# Successive mutations in a minibinder against an AIG2-like domain protein

The target is the gamma-glutamylcyclotransferase AIG2-like domain-containing protein from Prokaryotic dsDNA virus sp.

Target sequence: MKRTALVYGTLRPGNGERVTVSGFKMFNIGWFPGIVRGDGEIVCERVEVKDDEHLASLDRYEGYSEENPESSLYTRQLHGDDFIYVYNCSVNEDTEVEGGDWLEFTGETRGRNAHLATLELNQGVGG

Starting binder sequence: SLYLTEEEKEEKKEEIKEIINEAKEKALKKVPKVKNDEDYVNLTEEFNKEIDKKIKEAGLEEYIKKNDELKFYVRRVIKEALQEILSRVKKLQQ

In silico complex, binder last:
């Protein structure tokens, strides 16, 4: 069975399958966004999770530990059949990203500098 | 993307790592004072402000903006630092 993730921030390819997701609010954490559950919409892109090693690399990048989810920076959750990383810390409500679109907010046309772990090692451009 | 040689990229990464590690160590010293969610938010905002300030002072801002590898590196090292800070906060609350 093909596994997929919804990425909304630094991992966005910029040219992938765009998916608008309700039920989340996006916040500017500083150098990257975080989403929390709430009354809002966020703009995501769906990407394939190729295997367990790839998923483990995403977990490591997001700071998710299955052993210690309460102390993880993000928790990996399901939204439908898609994995999504939800910020696991308190946020400053004044830093909400209006429109929930990280690339629009930052003015970047794609997330070339944010790749899935395997792509990060070998793919600097073109997503 | 701003072109840098591999040696230049490694020099910038070293500077970036030192900046973030210093900010992390300052934040870790304040963790025992974190008693609630608001304290945690304030701590991480100070951490981010310190990093932003030092990156600007070191003249790294434009390099990071225009070089995807540096941009990714900064974000990765910051996330690793925040994960360590959060873990320490949670451990002290046990």
């Amino acid at each position: 069975m093909k596994r997929t993730a919804l990425v909304y921030g630094t991992l966005r390819p910029g040219n992938g399958e765009r998916v608008t997701v309700s039920g989340f609010k996006m916040f500017n954490i500083g150098w990257f966004p975080g989403i929390v559950r709430g009354d809002g919409e966020i703009v995501c892109e769906r990407v394939e999770v190729k295997d367990d090693e790839h998923l483990a690399s995403l977990d490591r990048y997001e700071g998710y530990s299955e052993e210690n989810p309460e102390s993880s920076l993000y928790t990996r959750q399901l939204h439908g059949d898609d994995f999504i990383y939800v910020y696991n810390c308190s946020v400053n409500e004044d830093t909400e990203v209006e429109g929930g679109d990280w690339l629009e907010f930052t003015g970047e046309t794609r997330g070339r500098n944010a790749h899935l772990a395997t792509l990060e090692l070998n793919q600097g451009v073109g997503g | 993307s701003l072109y840098l040689t591999e040696e230049e990229k490694e020099e910038k990464k070293e500077e970036i790592k030192e900046i973030i590690n210093e900010a992390k160590e300052k934040a870790l010293k304040k963790v025992p004072k974190v008693k609630n969610d608001e304290d945690y938010v304030n701590l991480t905002e100070e951490f981010n402000k310190e990093i932003d300030k030092k990156i600007k002072e070191a003249g790294l801002e434009e390099y990071i903006k225009k070089n995807d590898e540096l941009k990714f590196y900064v974000r990765r090292v910051i996330k690793e630092a925040l994960q360590e800070i959060l873990s320490r906060v949670k451990k002290l609350q046990q």

All structures and all changes in binding described here are the output of a computational model; none has been measured.

1. The first mutant carries Ile51→Val in helix 2 of the binder, and the modelled interface deteriorates. In the starting design Ile51 only grazes the target's Trp31, and the shorter valine has no lasting contact with the target at all. The binder's Lys71 also loses its salt bridge with the target's Glu108. The smaller side chain probably leaves less hydrophobic surface near Trp31. The starting design remains the best design so far.

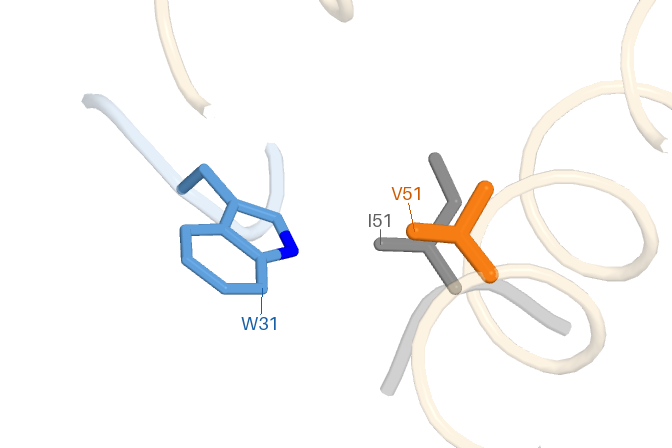
Close-up of Ile51→Val near the target's Trp31, with the old side chain in gray, the new one in orange and the target's residues in blue. These views use one predicted model apiece and draw its polar contacts as dashes; the text follows the consensus of the predictions, so the two can differ.

2. Glu38→Lys/Arg75→Glu, in helices 2 and 4, is the next mutant, and the modelled interface improves. Residue 38 touches nothing on the target before or after. Arg75 lies against the target's Thr10 and Trp31, hydrogen-bonds to the backbone of Trp31 and forms a salt bridge with Glu108. Glu75 gives these up, apart from contact with Thr10, and hydrogen-bonds to Thr10, Tyr61 and Asn113. A negative charge may suit a site close to the target's Arg112, but the two mutations are not separated. Both are carried forward.

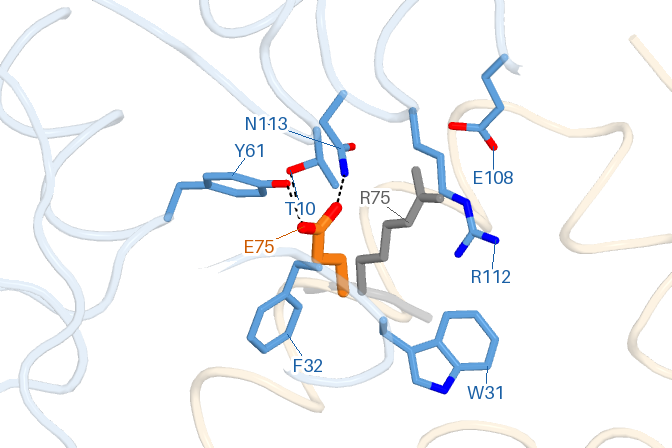
Close-up of Arg75→Glu, with the target's Trp31, Glu108, Arg112 and Asn113 among the residues drawn.

3. Lys79→Ala/Leu86→Gln changes two positions of helix 4, and the predicted effect is strongly negative. Lys79 of the binder rests on the target's Phe32, Tyr61 and Leu73 and forms a salt bridge with Glu62; alanine keeps only Phe32. Leu86 touches Leu73 and Cys89, whereas glutamine keeps Cys89 and hydrogen-bonds to the backbone of Ser72 and Asn88. The binder's Glu75 also loses its contacts with Thr10. Losing the lysine's charge is a likely cost, though the share of each mutation is unknown. The best design so far is unchanged.

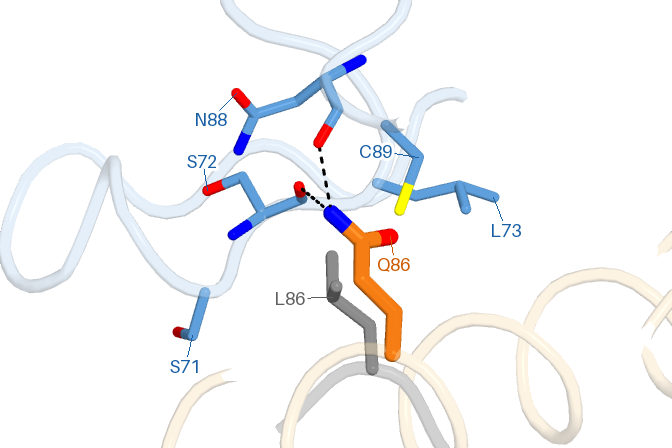
Close-up of Leu86→Gln beside the target's Ser72, Leu73, Asn88 and Cys89.

4. With Glu45→His/Val74→Leu, in helices 2 and 4, the modelled interface deteriorates. Glu45 hydrogen-bonds to the target's Asn92, and the histidine that replaces it makes no lasting contact. Leu74 still touches Trp31, as Val74 does, but the binder's Ile55 moves out of contact with that tryptophan. The lost hydrogen bond may contribute; the pair cannot be divided further. Neither mutation is kept.

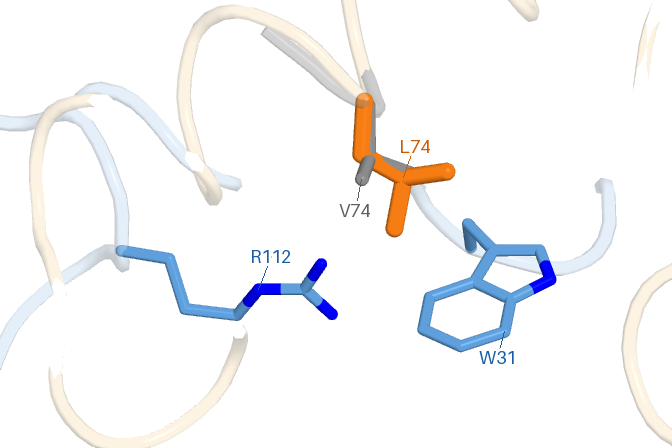
Close-up of Val74→Leu, with the target's Trp31 and Arg112 drawn.

5. Ile78→Leu/Lys79→Trp replaces two neighbours in helix 4, and the predicted effect is strongly negative. In the best design so far, Ile78 lies on the target's Trp31 and Phe32, while Lys79 covers Phe32, Tyr61 and Leu73 and pairs with Glu62. The model cannot place the new complex reliably, so the new contacts cannot be read. Tryptophan is uncharged and cannot replace the salt bridge, which may be part of the reason. Both mutations are dropped.

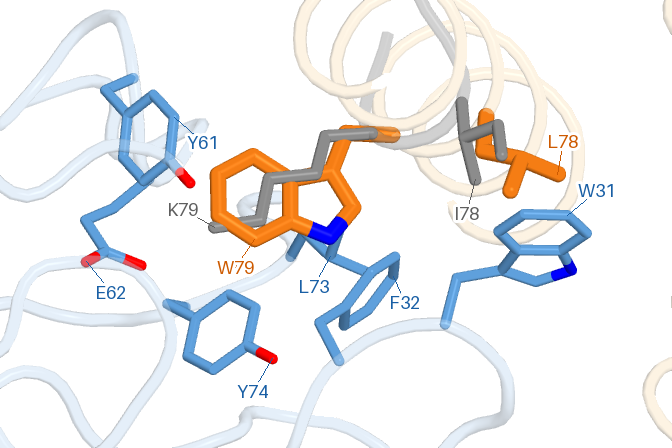
Close-up of Ile78→Leu/Lys79→Trp, with the target's Trp31, Phe32, Tyr61 and Glu62 among the residues drawn.

6. The mutant Ile78→Asp puts a charge into the same part of helix 4, and the modelled interface deteriorates markedly. The isoleucine touches the target's Trp31 and Phe32; the aspartate reaches only Trp31, and the binder's Ile55 loses Trp31 as well. A charged side chain is probably a poor partner for these two aromatic residues. Ile78 stays.

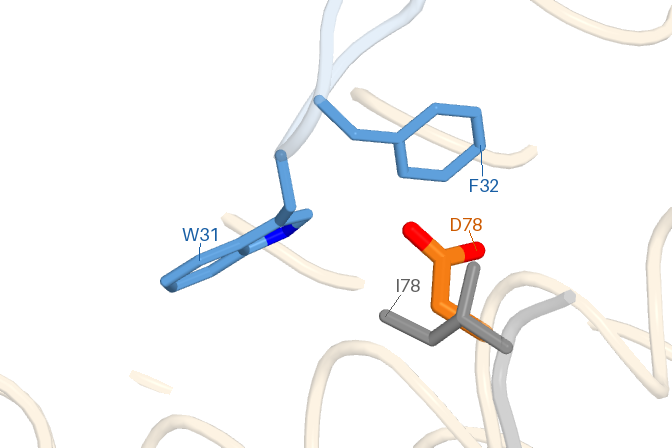
Close-up of Ile78→Asp against the target's Trp31 and Phe32.

7. Lys79→Ala now appears alone, and it too has a strongly negative predicted effect. The salt bridge with the target's Glu62 disappears, along with contacts to Tyr61 and Leu73, leaving only Phe32. Elsewhere, the binder's Glu75 loses hydrogen bonds to Thr10 and Tyr61, and Lys71 comes close to Arg112, which has the same charge. The mutation is enough by itself to do large predicted harm, plausibly because alanine has neither the length nor the charge of lysine. The best design so far keeps Lys79.

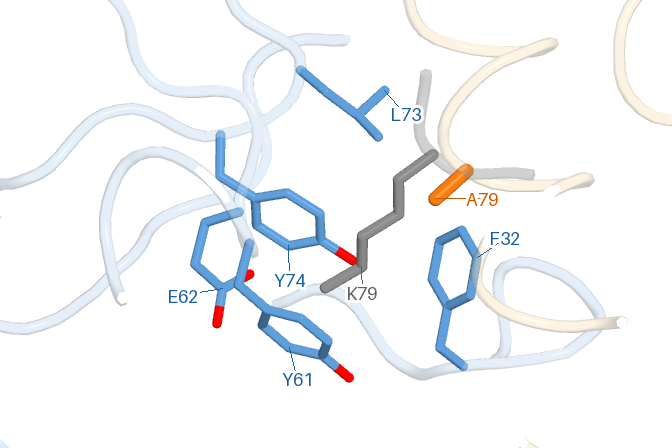
Close-up of Lys79→Ala, with the target's Phe32, Tyr61, Glu62, Leu73 and Tyr74.

8. For Val74→Tyr/Glu75→Thr, side by side in helix 4, the modelled interface deteriorates markedly. Val74 touches the target's Trp31, and Glu75 hydrogen-bonds to Thr10, Tyr61 and Asn113. The mutant has no reliable predicted placement, so its contacts explain nothing. The bulk of tyrosine may be hard to fit beside Trp31, but either mutation could be responsible. Neither is retained.

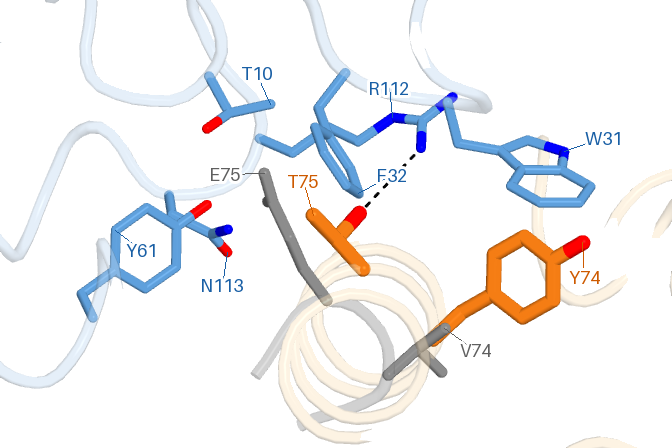
Close-up of Val74→Tyr/Glu75→Thr, with the target's Thr10, Trp31, Tyr61 and Asn113 among the residues drawn.

9. Glu75→Asp shortens the acid in helix 4 by one carbon, and the predicted effect is close to neutral. The aspartate keeps the hydrogen bonds to the target's Tyr61 and Asn113 and loses Thr10. In return it touches Tyr61 and Arg112 and forms a salt bridge with Arg112. The charge is the same, and the gains and losses appear to balance. The best design so far keeps Glu75.

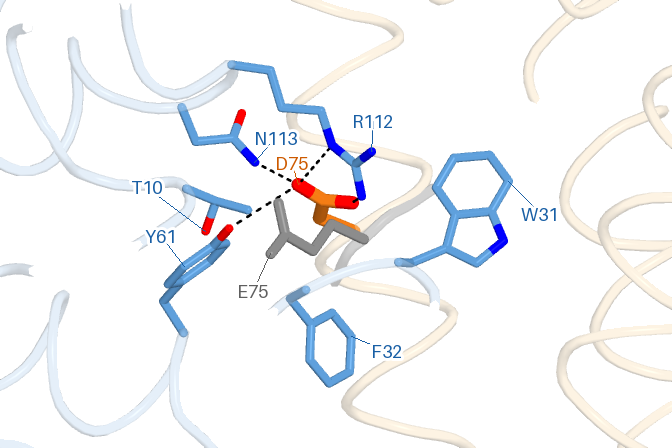
Close-up of Glu75→Asp, with the target's Thr10, Tyr61, Arg112 and Asn113 among the residues drawn.

10. Asp37→Tyr, in helix 2, gives a much worse modelled interface. Asp37 touches the target's Ser90 and hydrogen-bonds to it; the tyrosine leaves Ser90 and lies against Val91 and Asn92 instead. The binder's Lys90 gains a hydrogen bond to the backbone of Asn88, which does not make up the difference. A small polar serine probably suits a compact acid better than a large aromatic ring. Asp37 is kept.

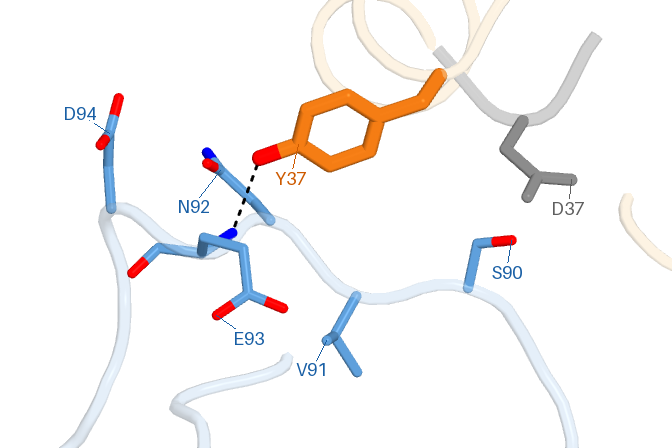
Close-up of Asp37→Tyr, with the target's Ser90, Val91 and Asn92 among the residues drawn.

11. Glu75→Asn replaces the acid in helix 4 with a neutral amide, and the modelled interface improves greatly. On contacts alone this is surprising: the asparagine keeps the hydrogen bond to the target's Asn113 but gives up those to Thr10 and Tyr61. The binder's Ile51 does gain contact with Trp31, which may help, but the contacts do not fully account for so large a gain. Asn75 enters the best design so far.

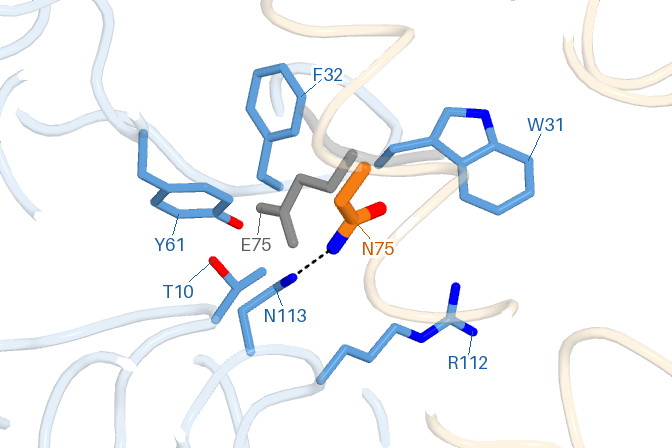
Close-up of Glu75→Asn, with the target's Thr10, Tyr61, Arg112 and Asn113 among the residues drawn.

12. In the mutant Ile78→Ser, helix 4 again loses its isoleucine, and the predicted effect is strongly negative. Where Ile78 covers the target's Trp31 and Phe32, the serine makes only slight contact with Trp31. A small polar side chain likely offers too little hydrophobic surface here. Ile78 stays.

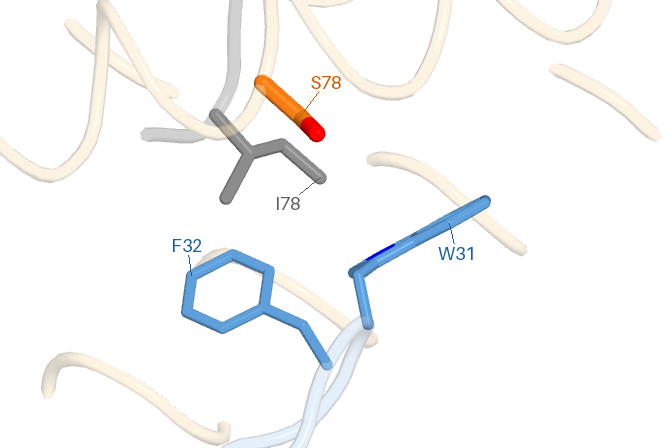
Close-up of Ile78→Ser, with the target's Trp31 and Phe32.

13. Gln83→Phe, further along helix 4, has a negative predicted effect. Gln83 hydrogen-bonds to the backbone of the target's Ser71 and Leu73. Phenylalanine cannot make such bonds with its side chain, although it does touch Ser72 and Leu73. The binder's Glu45 and Lys90 also lose contact with Asn92 and Ser71. The missing polar bonds are a likely reason, and Gln83 is retained.

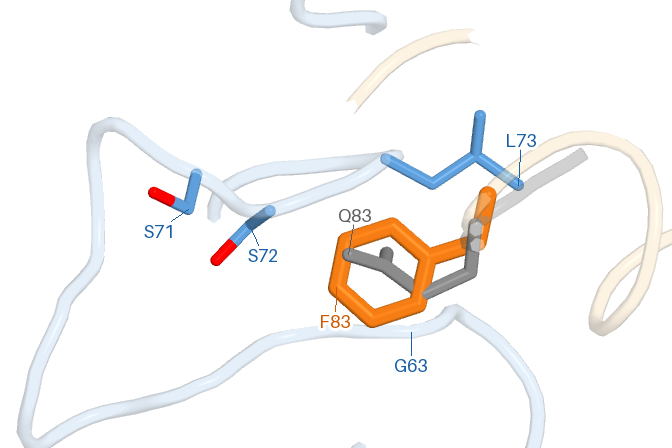
Close-up of Gln83→Phe, with the target's Gly63, Ser71, Ser72 and Leu73.

14. Asn75→Arg/Ile78→Val restores the starting arginine in helix 4 and trims its neighbour, and the modelled interface deteriorates markedly. Arg75 gains several contacts: a hydrogen bond to the backbone of the target's Trp31, a salt bridge with Glu108, and contact with Trp31 and Arg112. Val78 keeps Trp31 but loses Phe32, and the binder's Ile51 leaves Trp31. Arginine beside the target's Arg112 places like charges together, a plausible cost, but the two mutations are not separated. The best design so far does not change.

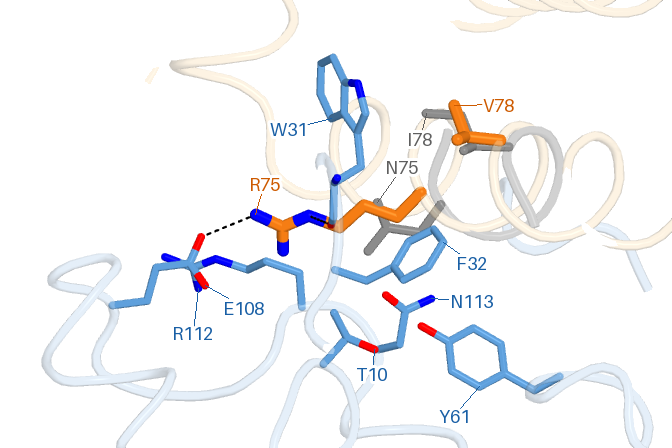
Close-up of Asn75→Arg/Ile78→Val, with the target's Trp31, Phe32, Glu108 and Arg112 among the residues drawn.

15. Ile78→Ala tests a small hydrophobic side chain in helix 4, and again the predicted effect is strongly negative. Alanine still touches the target's Trp31 but no longer Phe32, and the binder's Asp52 loses its hydrogen bond to Trp31. Being hydrophobic is apparently not enough; size seems to matter too. Ile78 remains.

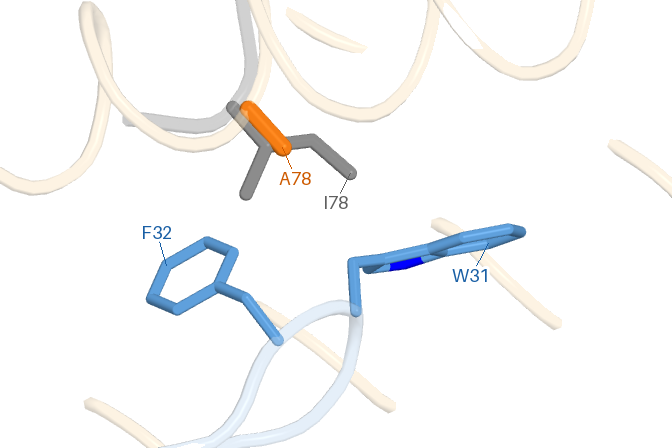
Close-up of Ile78→Ala, with the target's Trp31 and Phe32.

16. Tyr40→Trp exchanges one aromatic residue for another in helix 2, and the modelled interface improves. Both side chains lie against the target's Cys89. Elsewhere, Asn75 loses its hydrogen bond to Asn113 and Lys79 its contact with Leu73, so the listed contacts do not show where the gain comes from. The larger ring may simply cover more surface. Trp40 joins the best design so far.

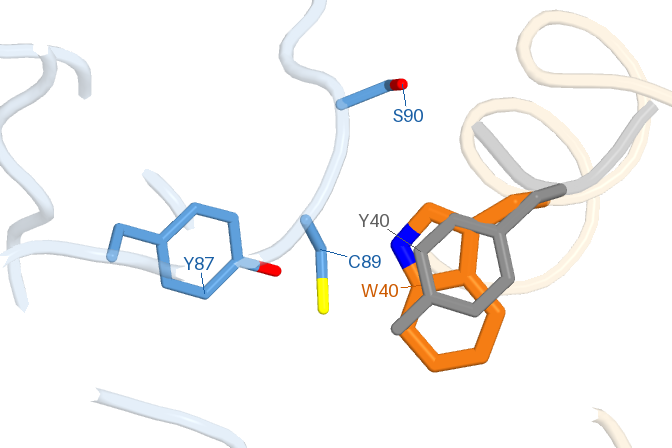
Close-up of Tyr40→Trp, with the target's Tyr87, Cys89 and Ser90.

17. Val41→Ile adds one carbon in helix 2, and the modelled interface holds steady. Both side chains touch the target's Ser90, Val91 and Asn92. Two branched hydrophobic residues of similar size seem interchangeable here. The best design so far keeps Val41.

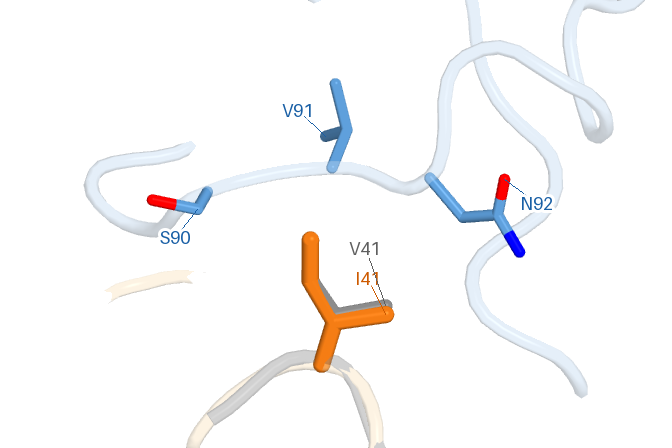
Close-up of Val41→Ile, with the target's Ser90, Val91 and Asn92.

18. Ile78→Ser returns, now alongside Trp40, and the modelled interface deteriorates, though by less than in the earlier background. The serine makes only slight contact with the target's Trp31 and Phe32. The binder's Ile51 loses Trp31, and Asn75 loses its hydrogen bond to the backbone of Trp31. The shortage of hydrophobic surface is again the likely reason, and the mutation is not kept.

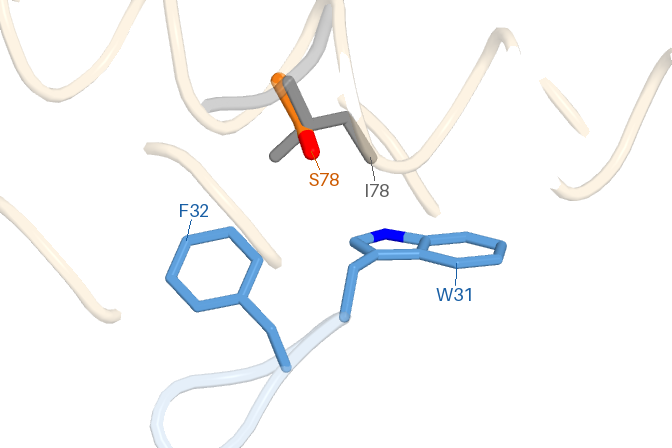
Close-up of Ile78→Ser in the Trp40 background, with the target's Trp31 and Phe32.

The best design overall is therefore the mutant from paragraph 16, which differs from the start by Glu38→Lys, Tyr40→Trp and Arg75→Asn. Its interface is predicted with confidence and is far better than that of the starting design.

Final binder sequence: SLYLTEEEKEEKKEEIKEIINEAKEKALKKVPKVKNDKDWVNLTEEFNKEIDKKIKEAGLEEYIKKNDELKFYVNRVIKEALQEILSRVKKLQQ

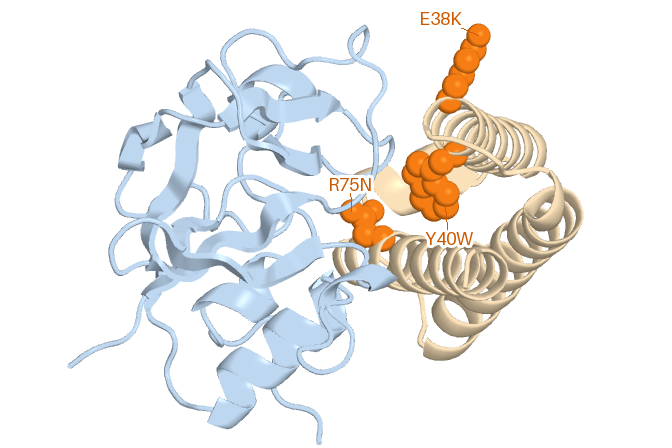
The whole final complex, with the target in pale blue, the binder in pale orange and the side chains that differ from the start as orange spheres.

Taken together, the predictions favor a binder that presents a bulky hydrophobic side chain to the target's Trp31 and Phe32. Position 78 carries this role: aspartate, serine and alanine all fail there when tried alone, and leucine and valine appear only in poor pairs. Ile51 supports it at Trp31, where even valine is predicted to be worse. Position 79 needs a long, positively charged side chain for the target's Glu62, since alanine alone is very costly.

At position 75 the predictions favor a neutral amide over either acid. Arginine does badly in both comparisons, but always with a second mutation, and threonine is likewise untested alone. Along the strand and loop around Cys89 to Asn92, they favor a compact acid at 37, a large aromatic residue at 40 and a branched hydrophobic one at 41. Gln83 is best left able to hydrogen-bond to the target's backbone. The things to avoid are polar or shortened side chains facing Trp31 and Phe32, loss of the positive charge near Glu62, and a bulky ring in place of Asp37. Changes at 45, 74 and 86 were tried only in pairs, so their separate effects remain open.